The target is phosphoribosyl-AMP cyclohydrolase: MPDLFPSLKYHDGLIPVIVQDAKTLQVLMFAFANEEAVSLTRSTGYAHYFSRSRNKLWKKGEESGHLQKIVRICVDCDEDCLLYLVEQTGCACHEGYASCFFRTMEGEVILPRLKDPADIYSR

The starting nanobody, numbered sequentially along its chain, is: QVQLVESGGGLVQPGGSLRLSCAASNFGEGAFGFNVMGWFRQAPGQGLEAVAAISPGGGYTVYADSVKGRFTISRDNSKNTLYLQMNSLRAEDTAVYYCAASALGTVTNPSMWRAWGQGTLVTVSS

Structure prediction before any mutation:
């Protein structure tokens, strides 16, 4: 039986994930996922990641309500990176921007702030 | 947890046909369609053999050489159901057939599948 389905290549148990808005095609964020996070994303239809700093699996937006509903999961040509096309509820960035990539390397803010950070977790 | 329940097994004569179904539950809304699905079988005294696998959208299928042209894997994502149509059955197709979900790697490797059904017996005998 030929195996023509992609295999995922994890490095130290993690795979990088690029997250993109399915409608606007805006890149929203970058995160890592372990095997469990990928499995939960596929079974629930909502994005799960692995926090390297907290050493913890987490569901994006679980506390804030800013969930990322999966529209499509893509694998890169080397099978070592994922792309999540998502319907983003609210802001992807905890600072209240639509994208975590809201400023230039020089520090210039290039996106409007859509929500006060203090209000994101009060819900 | 994802649960898979197979049905449709039974006794059939050589040359006959049988259709297996696998009902999946505890996927999130629409999430069944993000998962590779497959069928395995285990004949008496043998290891697990991958029979067929199908892509999340249903557009891409692979088969073991021993079943090509006789078996058809399909899915209905609106019903969270996987199917195996088995035609031109032979005595060597006698096995317990297992539904498997959510392959995270090589589809012929049983350890790469996250969920399994309990199996349904197919007996092909005169």
């Amino acid at each position: 039986m030929p195996d023509l389905f992609p295999s995922l290549k994890y490095h130290d148990g993690l795979i990088p994930v690029i997250v993109q808005d399915a409608k606007t095609l805006q890149v929203l964020m970058f995160a890592f996922a372990n095997e469990e996070a990928v499995s939960l994303t596929r079974s629930t239809g909502y994005a799960h990641y692995f926090s390297r700093s907290r050493n913890k699996l987490w569901k994006k937006g679980e506390e804030s309500g800013h969930l990322q509903k999966i529209v499509r999961i893509c694998v890169d040509c080397d099978e070592d990176c994922l792309l999540y096309l998502v319907e983003q509820t609210g802001c992807a960035c905890h600072e209240g921007y639509a994208s975590c990539f809201f400023r230039t390397m020089e520090g210039e803010v290039i996106l409007p702030r859509l929500k006060d950070p203090a209000d994101i977790y009060s819900r | 947890q994802v649960q898979l329940v197979e049905s449709g097994g039974g006794l059939v004569q050589p040359g006959g046909s049988l259709r297996l179904s696998c009902a999946a539950s505890n996927f999130g809304e629409g999430a069944f369609g993000f998962n590779v699905m497959g069928w395995f079988r285990q004949a008496p005294g043998q290891g697990l053999e991958a029979v067929a696998a199908i892509s999340p959208g249903g557009g891409y299928t692979v088969y073991a050489d021993s079943v090509k042209g006789r078996f058809t894997i399909s899915r209905d994502n609106s019903k969270n159901t996987l199917y195996l149509q088995m035609n031109s059955l032979r005595a060597e197709d006698t096995a317990v057939y297992y539904c498997a979900a959510s392959a995270l790697g090589t589809v012929t490797n049983p350890s790469m599948w996250r969920a399994w059904g309990q199996g349904t017996l197919v007996t092909v005998s005169s």

All the structures and outcomes described here are model predictions, and none has been measured in an experiment.

The first variant is p.Gly105Leu, in CDR3, where the glycine only grazes the target's Asp3 and Ser7. It is predicted to be severely damaging, and no reliable binding pose emerges. With its present neighbours in the loop, position 105 may be unable to direct a large side chain anywhere useful.

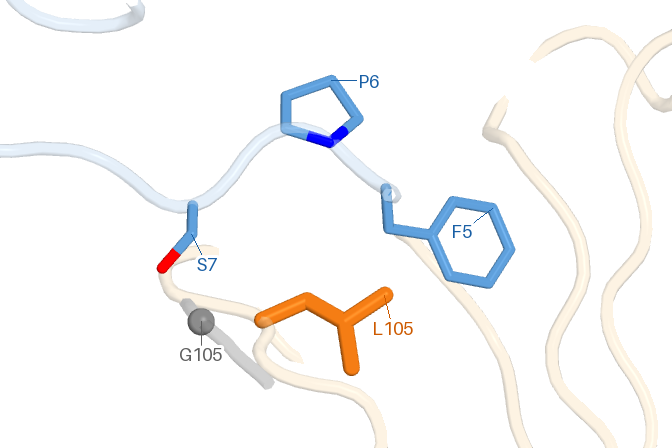
The p.Gly105Leu site with target Phe5, Pro6 and Ser7, showing the old side chain in gray, the new one in orange and target residues in blue. These views use one predicted model apiece and draw its polar contacts as dashes; some don't hold up in repeat predictions, and the text doesn't count them.

In p.Asn35Tyr/p.Val62Met, two loops change. Asn35 in CDR1 lies against the target's Arg42 and hydrogen-bonds to its backbone, while Val62 in CDR2 rests on target Met1 and Phe5. The pair is predicted to be highly damaging and cannot be placed with confidence. Both replacements are larger and could crowd the interface, though either might be responsible.

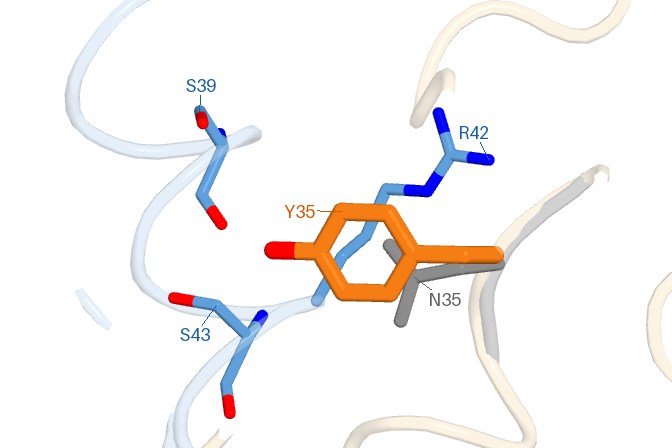
The p.Asn35Tyr mutation, overlaid on the parent pose beside target Ser39, Arg42 and Ser43.

Next, p.Ser55Lys lengthens a CDR2 serine that sits against the target's Phe5. The prediction is that this is damaging, with no dependable pose. A long, charged side chain is probably hard to accommodate where a small one meets the aromatic ring.

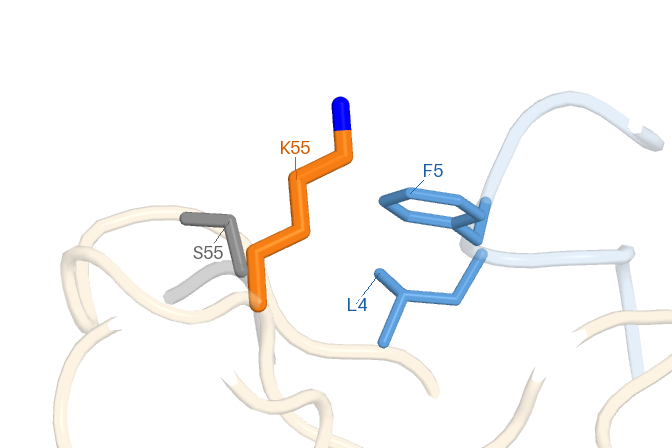
The p.Ser55Lys site with target Leu4 and Phe5.

The variant p.Tyr60Leu/p.Arg114Glu alters a CDR2 tyrosine that brushes target Phe5 and a CDR3 arginine that forms a salt bridge with target Glu35. Together the mutations are predicted to be very damaging, and the binding mode becomes uncertain. Setting one carboxylate opposite another is a plausible cause, but the loss of the tyrosine may matter too.

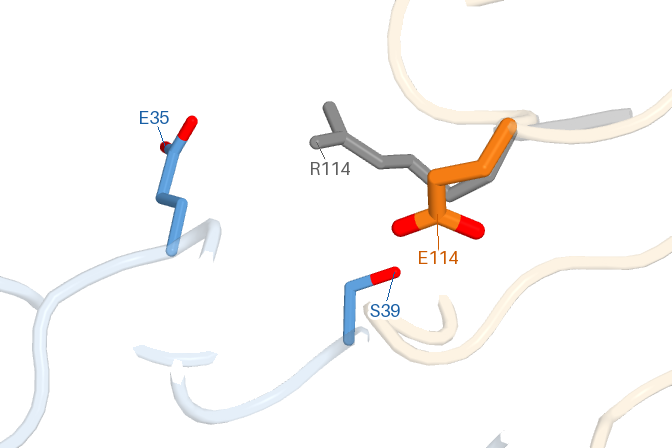
The p.Arg114Glu site with target Glu35 and Ser39.

With p.Phe34Tyr, CDR1 gains a single hydroxyl. Phe34 nestles among the target's Arg42, Gly45, Ile70 and Val71, and its backbone hydrogen-bonds to that arginine. This small addition is predicted to be severely damaging, leaving no convincing pose. The ring seems to occupy a snug, largely nonpolar recess, where a hydroxyl would need both extra room and a bonding partner.

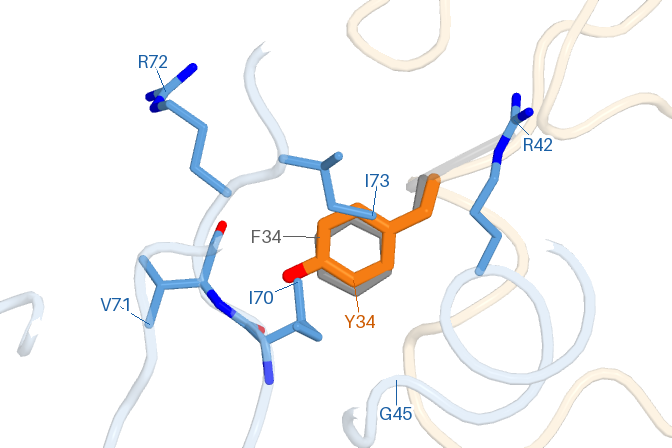
The p.Phe34Tyr mutation, overlaid on the parent pose among target Arg42, Gly45, Ile70, Val71 and Ile73.

Earlier in CDR1, p.Phe27Leu replaces a ring that leans on the target's Ser43. It is predicted to be strongly damaging, and the complex is no longer well defined. Leucine is also hydrophobic, so the size or flatness of the ring may be what counts, either for the contact or for the shape of the loop.

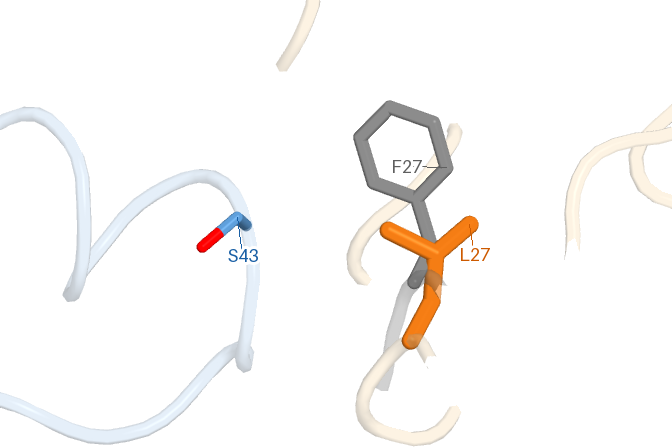
The p.Phe27Leu site with target Ser43.

The mutation p.Ala31Phe puts a ring in place of the CDR1 methyl group that touches target Ser43 and Thr44. A heavily damaging effect is predicted, with no trustworthy pose. Alanine probably lets the loop lie close to the end of this target helix, and phenylalanine would push the two apart.

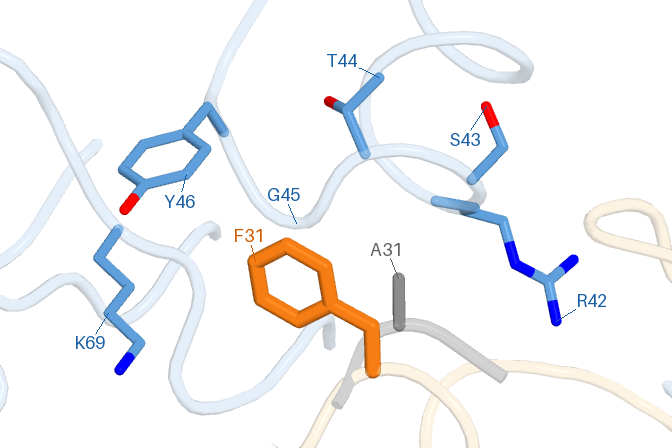
The p.Ala31Phe site with target Arg42, Ser43, Thr44, Tyr46 and Lys69.

Both mutations in p.Gly28Thr/p.Asn35Asp fall in CDR1. Gly28 makes a main-chain hydrogen bond with the backbone of target Ser43, and Asn35 bonds to the backbone of target Arg42. The variant is predicted to be very damaging and has no reliable placement. Threonine may restrict a backbone conformation open to glycine, while aspartate lacks the hydrogen-bond donor of asparagine. Their effects cannot be separated here, and the starting nanobody is still the parent sequence.

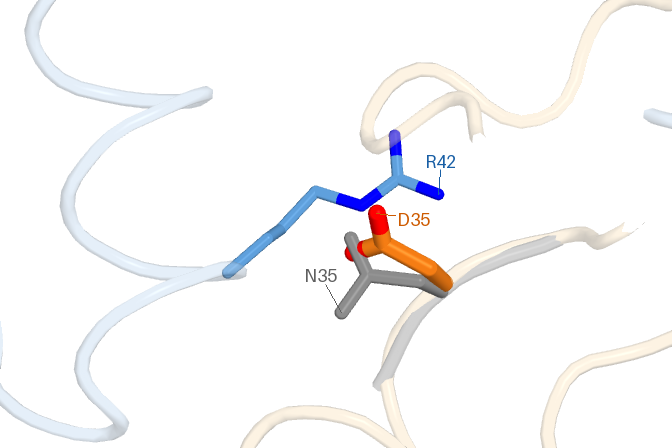
The p.Asn35Asp mutation, overlaid on the parent pose beside target Arg42.

In CDR3, p.Thr106Gly/p.Thr108Asn replaces two threonines. Thr106 makes only glancing contact with target Asp3 and Ser7, and Thr108 rests on target Met1. This combination is predicted to be highly advantageous and becomes the parent sequence. Asn108 keeps the Met1 contact and adds a hydrogen bond to its backbone, while Gly106 remains marginal to the interface. The binder's Ala53 now reaches Met1 and its Val107 settles against Met1 and Asp3, although its Phe34 stops packing against target Arg42. The new bond, a less hindered loop, or both may help CDR3 fit the target's N-terminal segment.

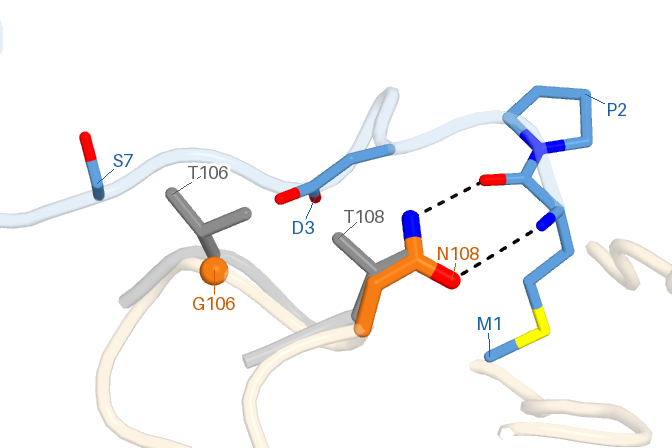
The p.Thr106Gly/p.Thr108Asn sites with target Met1, Pro2, Asp3 and Ser7.

On this background, p.Asn26Pro/p.Ile54Gln changes a CDR1 residue that skims target Ser43 and a CDR2 residue that skims target Phe5. It is predicted to be damaging. Both new residues remain peripheral, while the binder's Phe34 gains contact with target Ile73, its Leu104 meets target Leu8, and its Gly105 forms a main-chain hydrogen bond with target Pro6. These contacts do not explain the decline, which may arise within the nanobody's own fold.

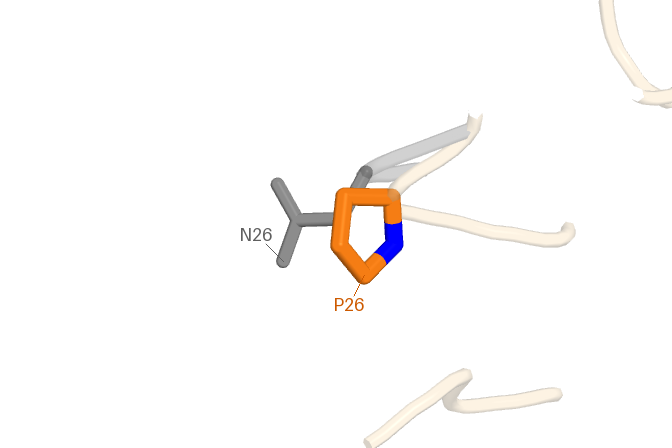
A close-up of p.Asn26Pro, with no target residue near enough to be drawn.

The variant p.Ala103Glu introduces an acid at a CDR3 position whose backbone hydrogen-bonds to the target's Arg42. Despite that nearby positive charge, it is predicted to be severely damaging, and no credible pose is found. With the main chain so close to the target, there may be room for little more than a methyl group.

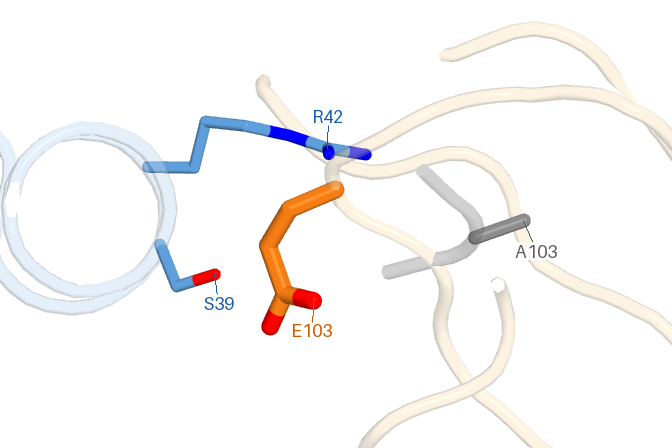
The p.Ala103Glu mutation, overlaid on the parent pose beside target Ser39 and Arg42.

In p.Gly28Phe/p.Val107Thr, the glycine is the one bonded backbone to backbone with target Ser43. The CDR3 valine lies against target Met1, Asp3 and Phe5, with a main-chain hydrogen bond to Asp3. The predicted effect is strongly damaging, and the pose is unresolved. Bulk at 28 could disturb the close backbone approach, and a hydroxyl at 107 could weaken nonpolar packing.

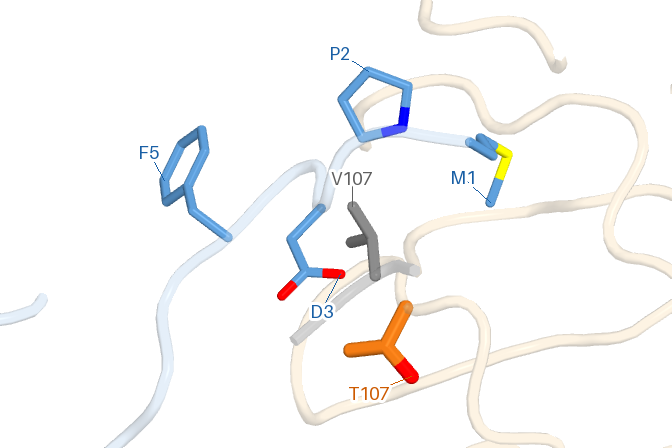
The p.Val107Thr site with target Met1, Pro2, Asp3 and Phe5.

The same valine changes in p.Tyr60Arg/p.Val107Ser, along with the CDR2 tyrosine, which in the parent sequence rests on target Leu4 and Phe5. This variant is also predicted to be very damaging. Arg60 hydrogen-bonds to the backbone of Leu4, and Ser107 bonds to target Asp3 through both main chain and side chain, but neither retains its predecessor's packing. The binder's Ala53 and Val62 lose Phe5 as well, while its Phe34 regains target Arg42. Added hydrogen bonds apparently do not repay the loss of hydrophobic contact along this segment.

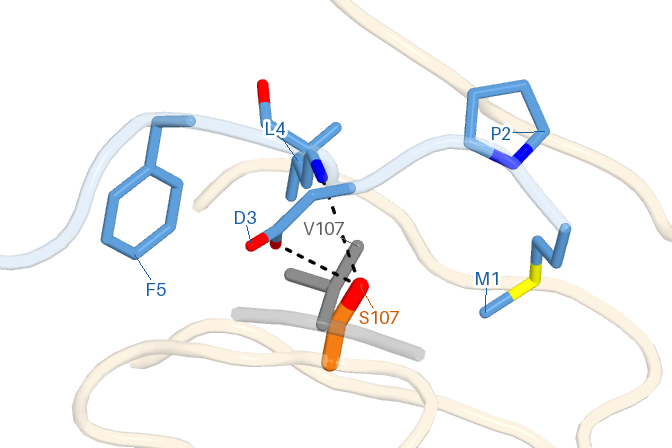
The p.Val107Ser site with target residues Met1 through Phe5.

The CDR3 variant p.Leu104Asp/p.Arg114Tyr replaces a leucine that lies against target Arg42 and an arginine that now hydrogen-bonds to target Ser39. It is predicted to be advantageous, and both mutations are carried forward. Asp104 sits against target Ser7, hydrogen-bonding to it and to the backbone of Leu8, while Tyr114 covers Ser39 and Ser43 on the target helix. The binder's Val36 and Ala53 pick up target Leu4, though Ala53 gives up Met1 and Phe5, and Val62 also leaves Phe5. A carboxylate suits a loop offering hydroxyl and amide donors, and a ring can lie flat over small helical side chains, so either mutation could account for the gain.

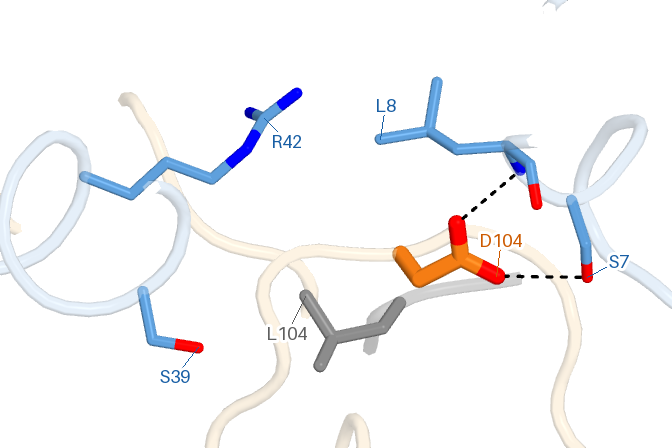
The p.Leu104Asp site with target Ser7, Leu8, Ser39 and Arg42.

Two aromatic residues enter CDR3 with p.Asp104Tyr/p.Gly106Trp. In the parent sequence, Asp104 bonds to target Ser7 and Leu8, and the backbone of Gly106 also bonds to Ser7. The result is predicted to be highly damaging, with no secure binding mode. Removing the carboxylate and placing two large rings so close together probably disrupts this polar network, although their shares are unknown.

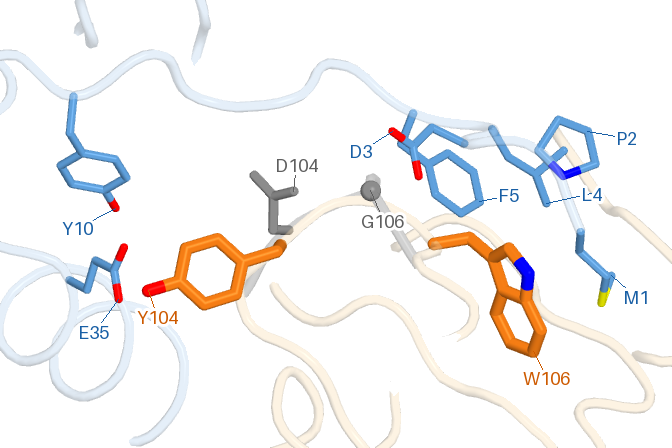
The p.Asp104Tyr/p.Gly106Trp sites with target Met1 through Phe5, Tyr10 and Glu35.

With p.Val62Tyr/p.Gly106Ile, the glycine bonded to target Ser7 changes alongside the CDR2 valine, which now contacts target Met1, Pro2 and Leu4. These mutations are predicted to be severely damaging, and the nanobody cannot be positioned reliably. Excess bulk is a reasonable suspicion at both sites, in keeping with the variants containing Met62 and Trp106, but each of those also carries a second mutation.

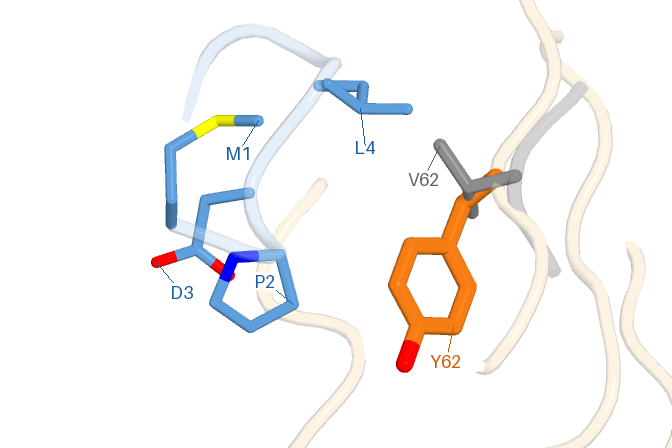
The p.Val62Tyr site with target Met1, Pro2, Asp3 and Leu4.

The single mutation p.Gly106Ser adds a short polar side chain where the binder's backbone hydrogen-bonds to target Ser7. It is predicted to be advantageous and joins the parent sequence. Ser106 bonds to Ser7 through its side chain, and neighbouring Gly105 gains a main-chain bond with target Pro6. Some packing is lost, between the binder's Ala31 and target Thr44 and between its Val36 and target Leu4 and Phe5. Serine seems small enough for this position while offering a useful hydroxyl.

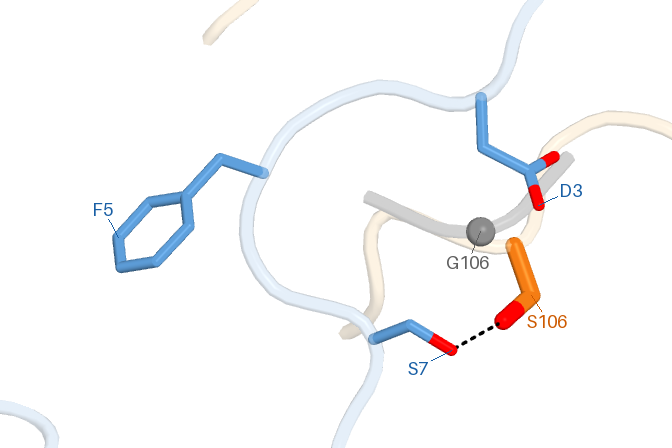
The p.Gly106Ser site with target Asp3, Phe5 and Ser7.

Now p.Gly105Leu is made in the current parent sequence, where the glycine forms main-chain hydrogen bonds with the backbone of target Leu4 and Pro6. Here it is predicted to be advantageous, and it is kept. Leu105 fits against the target's Phe5, Leu8 and Val75. The binder's Val2, Val36 and Tyr60 gain contacts with target Ser43, Leu4 and Phe5, respectively. In exchange, its Ser106 and Asn108 lose their hydrogen bonds to Ser7 and Met1, and its Phe34 no longer packs against Arg42. Burying the leucine in a hydrophobic patch probably outweighs those losses. Since the same mutation is predicted to be severely damaging in the starting nanobody, the intervening CDR3 changes appear to put that patch within reach.

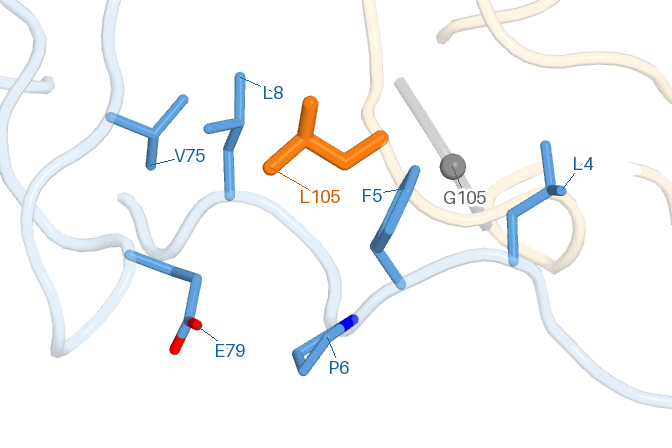
The p.Gly105Leu site with target Leu4, Phe5, Pro6, Leu8, Val75 and Glu79.

The best design overall is therefore p.Leu104Asp/p.Gly105Leu/p.Thr106Ser/p.Thr108Asn/p.Arg114Tyr. This set of mutations is predicted to be highly advantageous relative to the start, and the interface is modelled with confidence.

Its sequence is: QVQLVESGGGLVQPGGSLRLSCAASNFGEGAFGFNVMGWFRQAPGQGLEAVAAISPGGGYTVYADSVKGRFTISRDNSKNTLYLQMNSLRAEDTAVYYCAASADLSVNNPSMWYAWGQGTLVTVSS

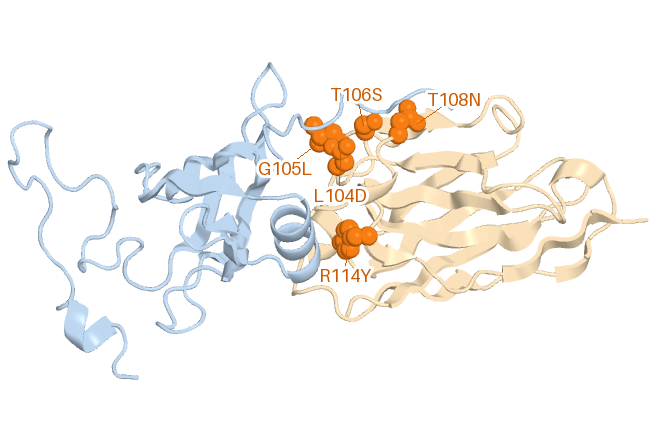
The whole final complex, with the target in pale blue, the binder in pale orange and the side chains that differ from the start as orange spheres.

The predictions favor a binder that holds both the target helix around Arg42 and Ser43 and the target's N-terminal loop. At the helix, they favor CDR1 as it starts: phenylalanine at 27, glycine at 28, alanine at 31, an asparagine at 35 to bond with the target backbone, and a phenylalanine at 34 against target Ile70, Val71 and Ile73. CDR3 completes this side with a small Ala103 and with Tyr114 over the target's serines.

Along the N-terminal loop, the favored binder combines nonpolar packing from Tyr60, Val62 and Val107 with short polar side chains. Its Asp104 bonds to target Ser7 and Leu8, and its Ser106 and Asn108 both end up bonded to target Asp3. In that setting, leucine at 105 can reach the target's Phe5, Leu8 and Val75.

The predictions argue against bulk at binder position 31, a hydroxyl on the ring at 34, loss of the ring at 27, and long charged side chains at 55 or 103. With less certainty, because the evidence comes from paired mutations, they also disfavor larger residues at 28 and 62, bulky ones at 106, a polar residue at 107 and an acid at 114.